# Design review: a nanobody against an archaeal DUF5611 domain-containing protein

Target sequence: MREYRFKRGFKPTAERLEEMLNKHFGGFEVEGEYYVVKNFGAIEVLRLKLENKRLYAESKTRLTNDETALKTLKTYNKFLEELTGYTAKERQKLMKKEIEGKD

Starting nanobody sequence: QVQLVETGGGLVQPGGSLRLSCTASGYSPLSGDMNWVRQAPGKGLEWLSGIDALEGTTYYVDSVKGRFTISRDNAKNTLYLQMNSLQPDDTAVYFCARASYPTTNVEEFDYWGQGTQVTVSS

Predicted structure:
Amino acid sequence: MREYRFKRGFKPTAERLEEMLNKHFGGFEVEGEYYVVKNFGAIEVLRLKLENKRLYAESKTRLTNDETALKTLKTYNKFLEELTGYTAKERQKLMKKEIEGKD
Amino acid sequence: QVQLVETGGGLVQPGGSLRLSCTASGYSPLSGDMNWVRQAPGKGLEWLSGIDALEGTTYYVDSVKGRFTISRDNAKNTLYLQMNSLQPDDTAVYFCARASYPTTNVEEFDYWGQGTQVTVSS
Repeated sequence: MREYRFKRGFKPTAERLEEMLNKHFGGFEVEGEYYVVKNFGAIEVLRLKLENKRLYAESKTRLTNDETALKTLKTYNKFLEELTGYTAKERQKLMKKEIEGKD
Repeated sequence: QVQLVETGGGLVQPGGSLRLSCTASGYSPLSGDMNWVRQAPGKGLEWLSGIDALEGTTYYVDSVKGRFTISRDNAKNTLYLQMNSLQPDDTAVYFCARASYPTTNVEEFDYWGQGTQVTVSS
């Protein structure tokens, strides 16, 4: 399960998560503690949960063409940037530090 | 029809470099988690590196960190593995493989290339 931090000033609230899901993915379903997006571009299913001031995500992809896959990637990255405050490059850098710290 | 084809293998001296390529057809490599795996002579499959579909985050097994770099080129539909500081122990057949979710478990990869031979020898 992928874990995302929130930058200072970006509150990890259900209200903001729901707003961002509506804005970028056009909606969501609720299944227990999870927010679920289905069949969006190259995303077959995306499951999101807020817990302990972190966003947890798991996803399954489906085969698509290049155009659809690229649009999906851009949408997902923009969604995370607006929600968490970190750009894709910043998230990659944070994740690299954590992996190196556990080496 | 989904196909993955690796190229760029060959013979190289210790300390040398190679760049492997993996070209996908029938789907976009951006729509899957793409991985590099190797099989040394007489050994099992070893996961080396992955790039996840949604974020493009890169992952590496400890033994190749700092030496190998995974990347992808959307315009060319191509996954790359840049291999630096190669040593005889890097001699193997190298495969690219796809998964529908992030995993290092090679049994969960659903599409495989045929492999390309890399030989590191004086």

The site has two neighbouring regions. A target strand and loop, running from S59 to the helix residue D66, meet the nanobody's CDR1 and CDR3. Target strand residues R2, Y4 and I43, with helix residues including Y76, R91, Q92 and M95, meet CDR2. Numbering is sequential along each chain and follows no antibody scheme.

All structures and effects described here are computed predictions, untested by experiment. Each variant is made from, and compared with, the best design so far, called the parent sequence.

## CDR1 beside target D66

Editing S28→T in CDR1 leaves predicted binding about the same. The serine makes a backbone-to-backbone hydrogen bond with target T64, rests against N65 and D66, and hydrogen-bonds to D66. Threonine keeps only the packing against D66, and the binder's framework N77 also loses its bond to D66. The contacts do not explain why these losses cost so little. The parent sequence keeps serine.

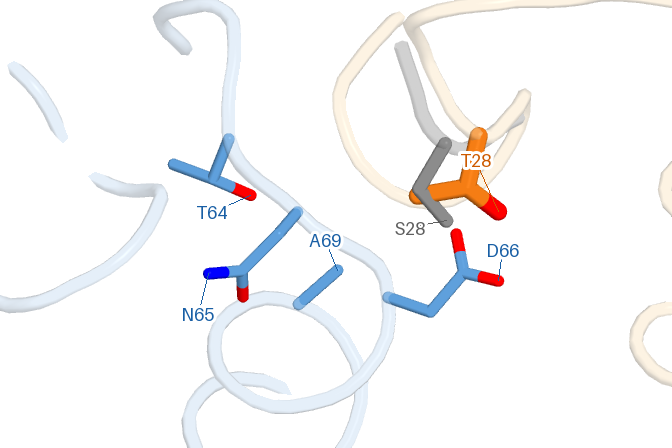
S28→T beside target T64, N65 and D66, with the old side chain gray, the new one orange and target residues blue. Only one of the repeated predictions is pictured each time, with dashes for its possible hydrogen bonds; the text counts only contacts that most of the models share.

With S28→N, predicted binding is much weaker. No reliable pose emerges to replace the serine's contacts with target T64, N65 and D66. Since threonine is tolerated, the position may suit a small hydroxyl side chain better than a longer amide.

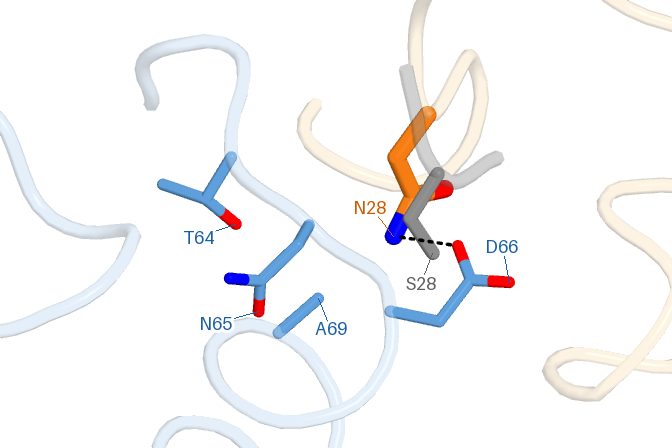
S28→N near target T64, N65, D66 and A69.

## The R2 patch and the T61 strand

The CDR2 edit E55→R is predicted to impair binding severely. Glutamate forms salt bridges with target R2 and R91, hydrogen-bonds to Y4 and lies against Y76. The arginine variant cannot be placed with confidence, plausibly because it brings a positive charge up to two target arginines.

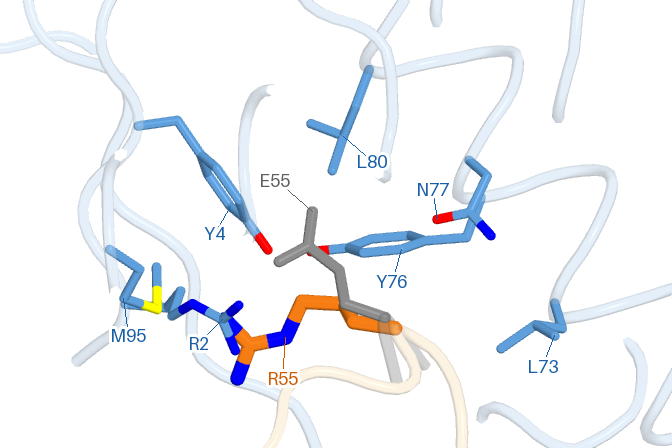
E55→R laid onto the parent pose, near target R2, Y4 and Y76.

In CDR3, S100→Y greatly reduces predicted binding. Serine sits against target K60 and pairs its backbone with that of T61, whereas the tyrosine variant has no dependable pose. Backbone pairing brings the chains close together, probably too close for an aromatic ring.

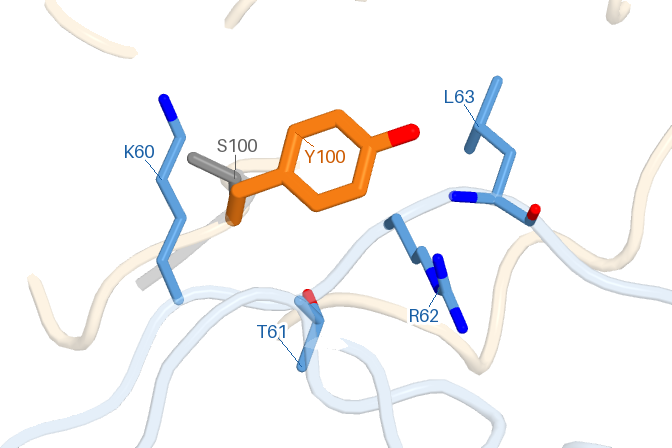
S100→Y laid onto the parent pose, alongside target K60, T61, R62 and L63.

The E55→D variant is predicted to bind much more tightly. Aspartate keeps the salt bridge to target R2, the hydrogen bond to Y4 and the packing against Y4 and Y76, while giving up R91. Next door, the backbone of binder L54 gains a hydrogen bond to target N77. An acid shorter by one methylene may let CDR2 settle more comfortably while still pairing with R2. D55 enters the parent sequence.

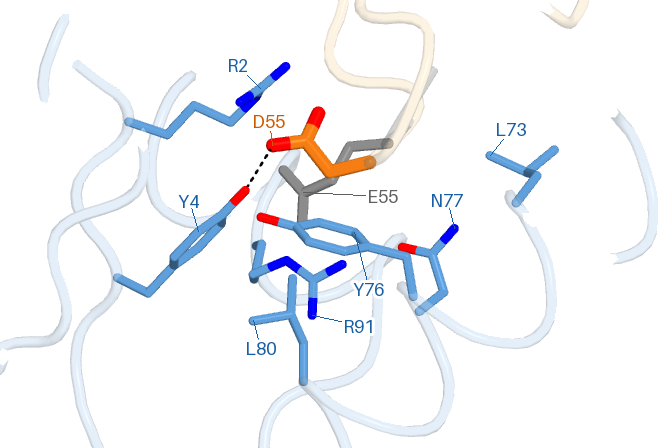
E55→D among target R2, Y4, Y76, N77 and R91.

## Packing around target L63, I43 and K60

Together, S31→L in CDR1 and Y111→V in CDR3 make predicted binding much weaker. S31 hydrogen-bonds to the backbone of target T64, bonds to T61 through its own backbone, and nestles against L63 and T64. Leucine exchanges all this for contact with target A42 and A69. Valine loses the tyrosine's hold on target L63, and binder Y27 loses L63 too. Either the missing hydrogen bonds or the uncovered leucine could matter, and the edits cannot be separated here.

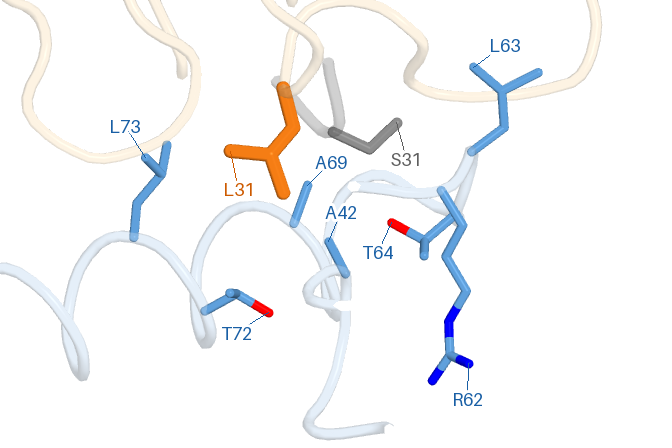
S31→L near target A42, L63, T64 and A69.

L54→Y in CDR2 is predicted to weaken binding greatly. Leucine fits against target I43, T61 and Y76, with its backbone bonded to target N77. Tyrosine yields no trustworthy pose, suggesting that this largely nonpolar patch cannot take a long, rigid ring with a polar tip.

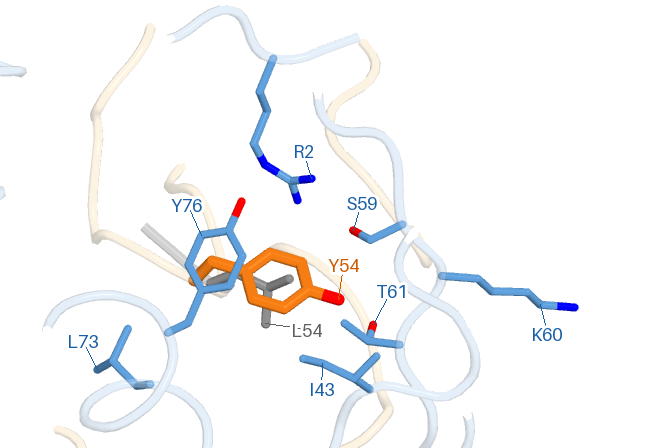
L54→Y laid onto the parent pose, near target I43, T61 and Y76.

Predicted binding is improved by D52→N in CDR2 combined with Y101→I in CDR3. Asparagine gives up the salt bridge to target R2 and makes no lasting contact, and the backbone bond from binder L54 to target N77 disappears. Isoleucine, however, settles against target K60, where tyrosine only grazes S59. A compact aliphatic group may suit the lysine's hydrocarbon stem, although neither edit can be credited alone. Both join D55 in the parent sequence.

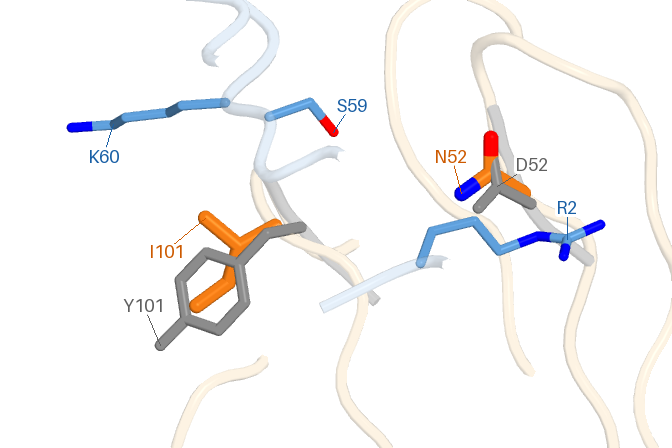
Y101→I and D52→N with target R2, S59 and K60.

The I101→W variant is predicted to bind far more weakly. Tryptophan only brushes target S59 and K60, in place of isoleucine's steady packing. In CDR2, L54 loses contact with target T61, and T58 loses its hydrogen bonds to target Q92. As with tyrosine, a large ring seems to fit poorly here, and it may disturb the seating of other loops.

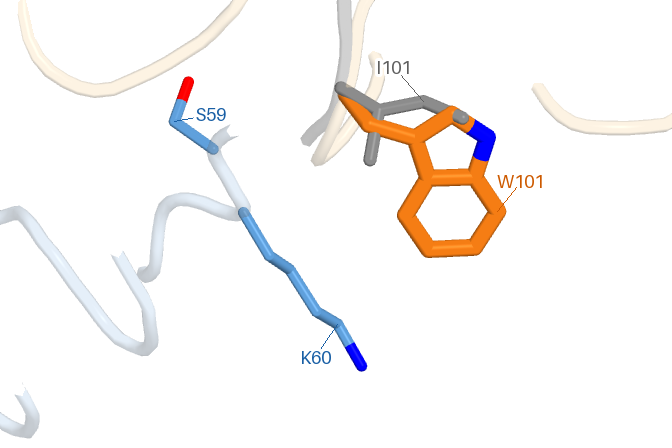
I101→W beside target S59 and K60.

Pairing A99→N with I101→Q in CDR3 reduces predicted binding. Position 99 makes only glancing contact with target T61 before and after, and glutamine still lies against K60. However, binder S100 loses its packing against K60, and T58 its backbone bond to target Q92. New contacts from binder L30 to target L73 and from L54 to target N77 evidently do not compensate. Which edit causes the loss is unresolved, and neither is kept.

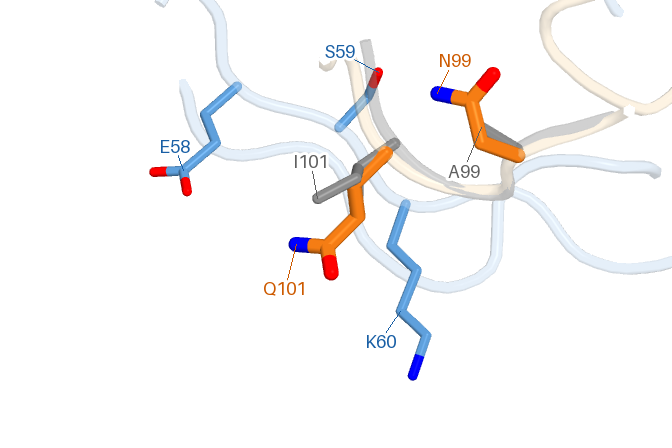
I101→Q and A99→N near target E58, S59 and K60.

On its own, S31→I is predicted to impair binding severely. The serine's hydrogen bonds to target T61 and T64 give way to an uncertain pose. Isoleucine lacks a hydroxyl and branches close to the backbone, so it probably crowds the target loop while offering it no polar partner.

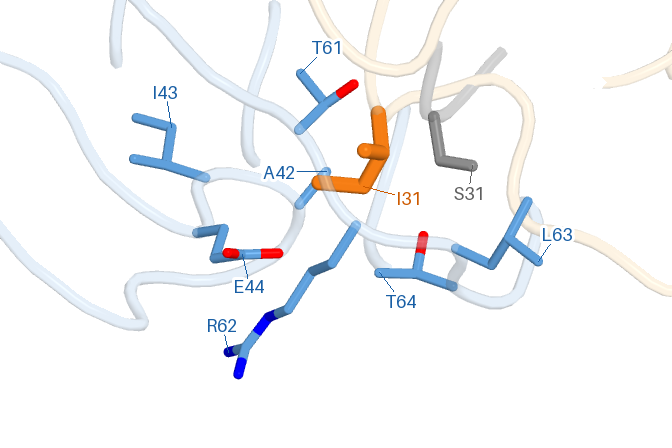
S31→I laid onto the parent pose, near target A42, T61, L63 and T64.

Predicted binding is much weaker after L54→N. Leucine's packing against target I43, T61 and Y76 has no reliably modelled counterpart in this variant. Asparagine is similar in size but polar, so this result and the tyrosine result together suggest that the patch needs both moderate size and nonpolar character.

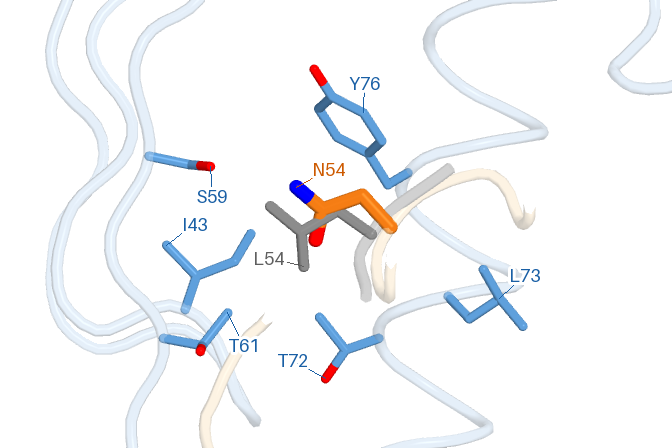
L54→N laid onto the parent pose, among target I43, T61, L73 and Y76.

## The Q92 helix and the T64 loop

With T58→I in CDR2, predicted binding is essentially unchanged. Threonine hydrogen-bonds to target Q92 through both backbone and side chain, and isoleucine retains the backbone bond. The hydroxyl therefore appears dispensable. The parent sequence keeps T58.

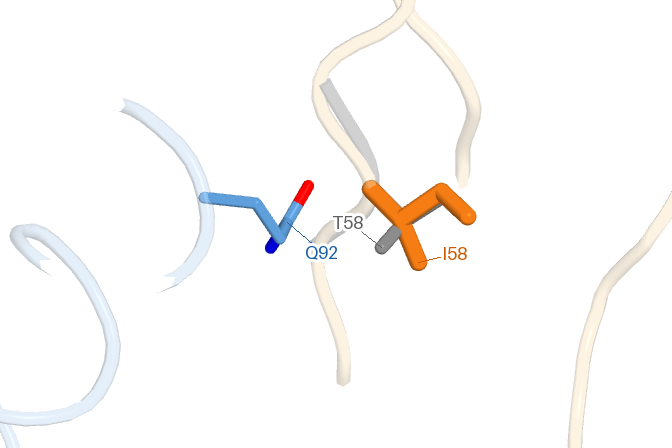
T58→I beside target Q92.

A variant carrying S31→L and the CDR2 edit T57→D is predicted to bind much more weakly. Leucine keeps the backbone bond to target T61 and reaches A69, but loses L63 and T64. Aspartate replaces threonine's hydrogen bond to target R2 with salt bridges to R2 and R91, and still touches M95. Binder L54 regains its bond to target N77, while S28 loses target N65, D55 loses target Y76, and T58 loses its backbone bond to target Q92. The other position 31 variants make leucine the likelier cause, but the effect of D57 alone is unknown.

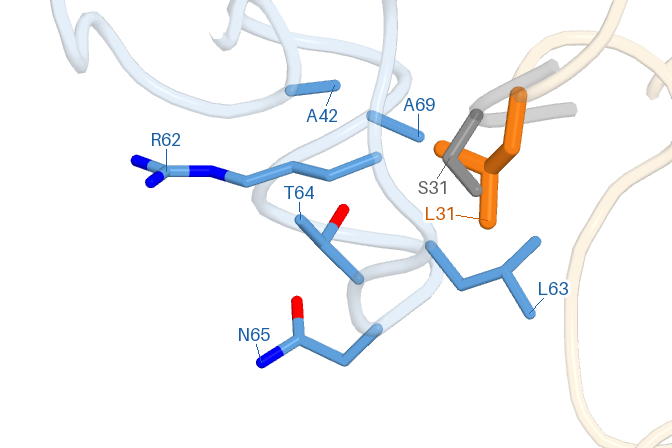
S31→L near target L63, T64, N65 and A69.

S28→R sharply reduces predicted binding. Arginine forms a salt bridge with target D66, but the serine's backbone pairing with T64 is gone and the pose shifts. Binder S31 also loses its packing against target L63 and T64 and its bond to the T64 backbone. The long side chain seems to obtain its charge pair at the expense of CDR1's close fit.

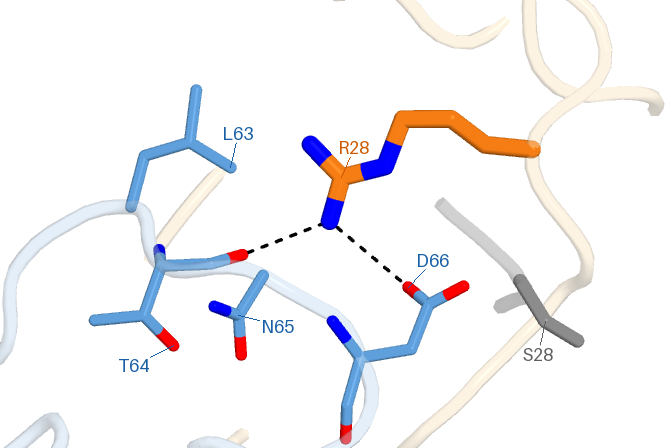
S28→R with the parent binder laid onto the new pose, near target L63, T64, N65 and D66.

## Across the L63 and Y76 surfaces

Combining Y27→N in CDR1 with L54→R makes predicted binding far weaker. In the parent sequence, Y27 covers target L63, and L54 contacts target I43, T61 and Y76. The variant has no convincing pose. Both edits put strongly polar groups at packing positions, a plausible cause, though their shares are unknown.

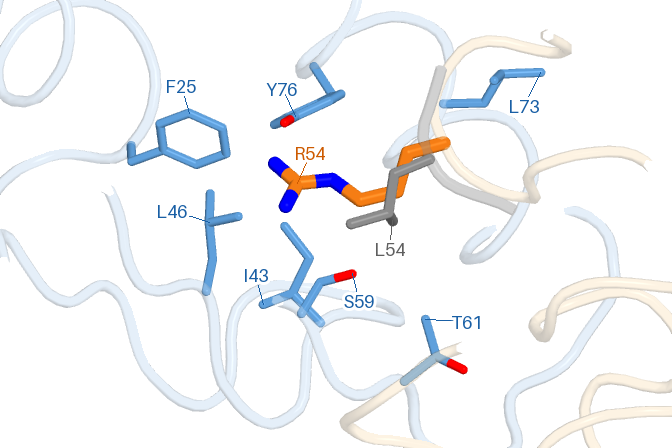
L54→R laid onto the parent pose, near target I43, T61, L73 and Y76.

The CDR1 pair Y27→H and S31→E is predicted to impair binding greatly. The edits alter the ring against target L63 and the serine bonded to T61 and T64, and the resulting pose is too uncertain to read. Glutamate may be too large for position 31, as leucine and isoleucine appear to be, but histidine could also contribute.

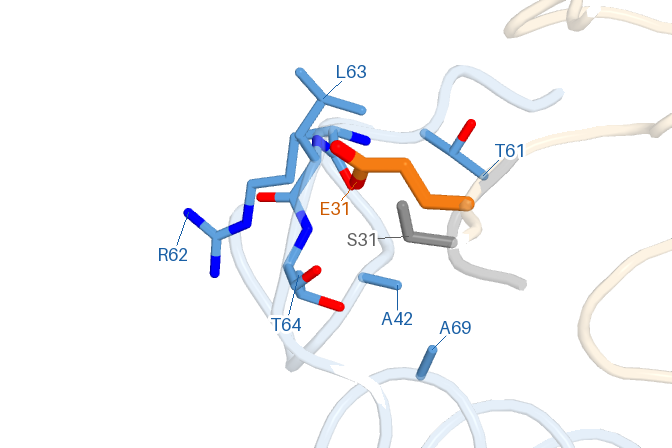
S31→E laid onto the parent pose, beside target T61, R62, L63 and T64.

D55→E with I101→Y restores two starting residues, and predicted binding is much weaker. Glutamate touches target R2, Y4 and Y76 but lacks aspartate's salt bridge and hydrogen bond, while tyrosine only skims S59 and K60. Binder L54 loses target T61, and T58 loses its bonds to target Q92. This agrees with the earlier preference for aspartate and the poor fit of tryptophan at 101, without apportioning the loss. Neither edit is kept.

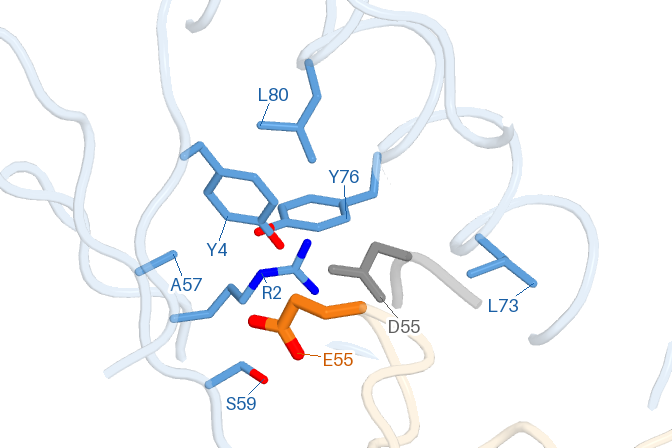
D55→E among target R2, Y4 and Y76.

## The whole interface

The best design carries D52→N, E55→D and Y101→I. It is predicted to bind much more tightly than the starting nanobody, and its interface is modelled with confidence.

Final sequence: QVQLVETGGGLVQPGGSLRLSCTASGYSPLSGDMNWVRQAPGKGLEWLSGINALDGTTYYVDSVKGRFTISRDNAKNTLYLQMNSLQPDDTAVYFCARASIPTTNVEEFDYWGQGTQVTVSS

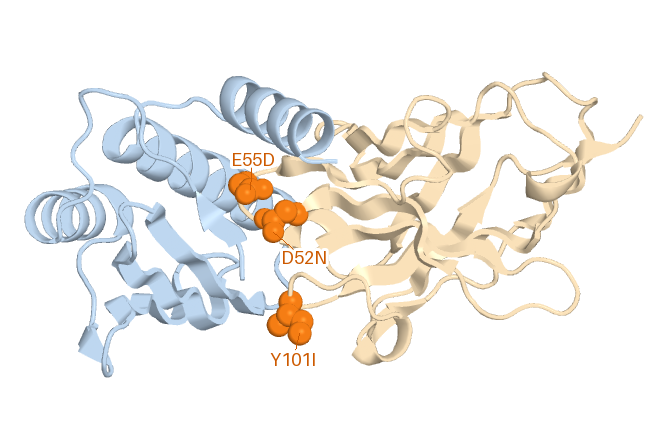
The final complex, with the target pale blue, the binder pale orange and side chains that differ from the start as orange spheres.

Along the target's K60 to D66 stretch, the predictions favor small binder residues that allow backbone hydrogen bonds: serine at 31 and 100, and serine or threonine at 28. Binder Y27, R98 and Y111 surround target L63 and seem worth retaining, although none is edited alone. At 101, isoleucine against target K60 is favored over tryptophan and probably over tyrosine.

In CDR2, the predictions favor a medium-sized aliphatic residue at 54, with leucine against target I43 and Y76, and a short acid at 55, with aspartate engaging target R2 and Y4. Binder T57 and Y59 add hydrogen bonds to R2. Position 58 accepts threonine or isoleucine, and asparagine at 52 is supported only in combination with I101.

The edits to avoid, by these predictions, are longer or bulkier side chains at the three serines (threonine at 28 aside), polar or aromatic residues at 54, a positive charge or longer acid at 55, and large rings at 101. An added salt bridge does not rescue predicted binding when the close fit to the T64 loop is lost.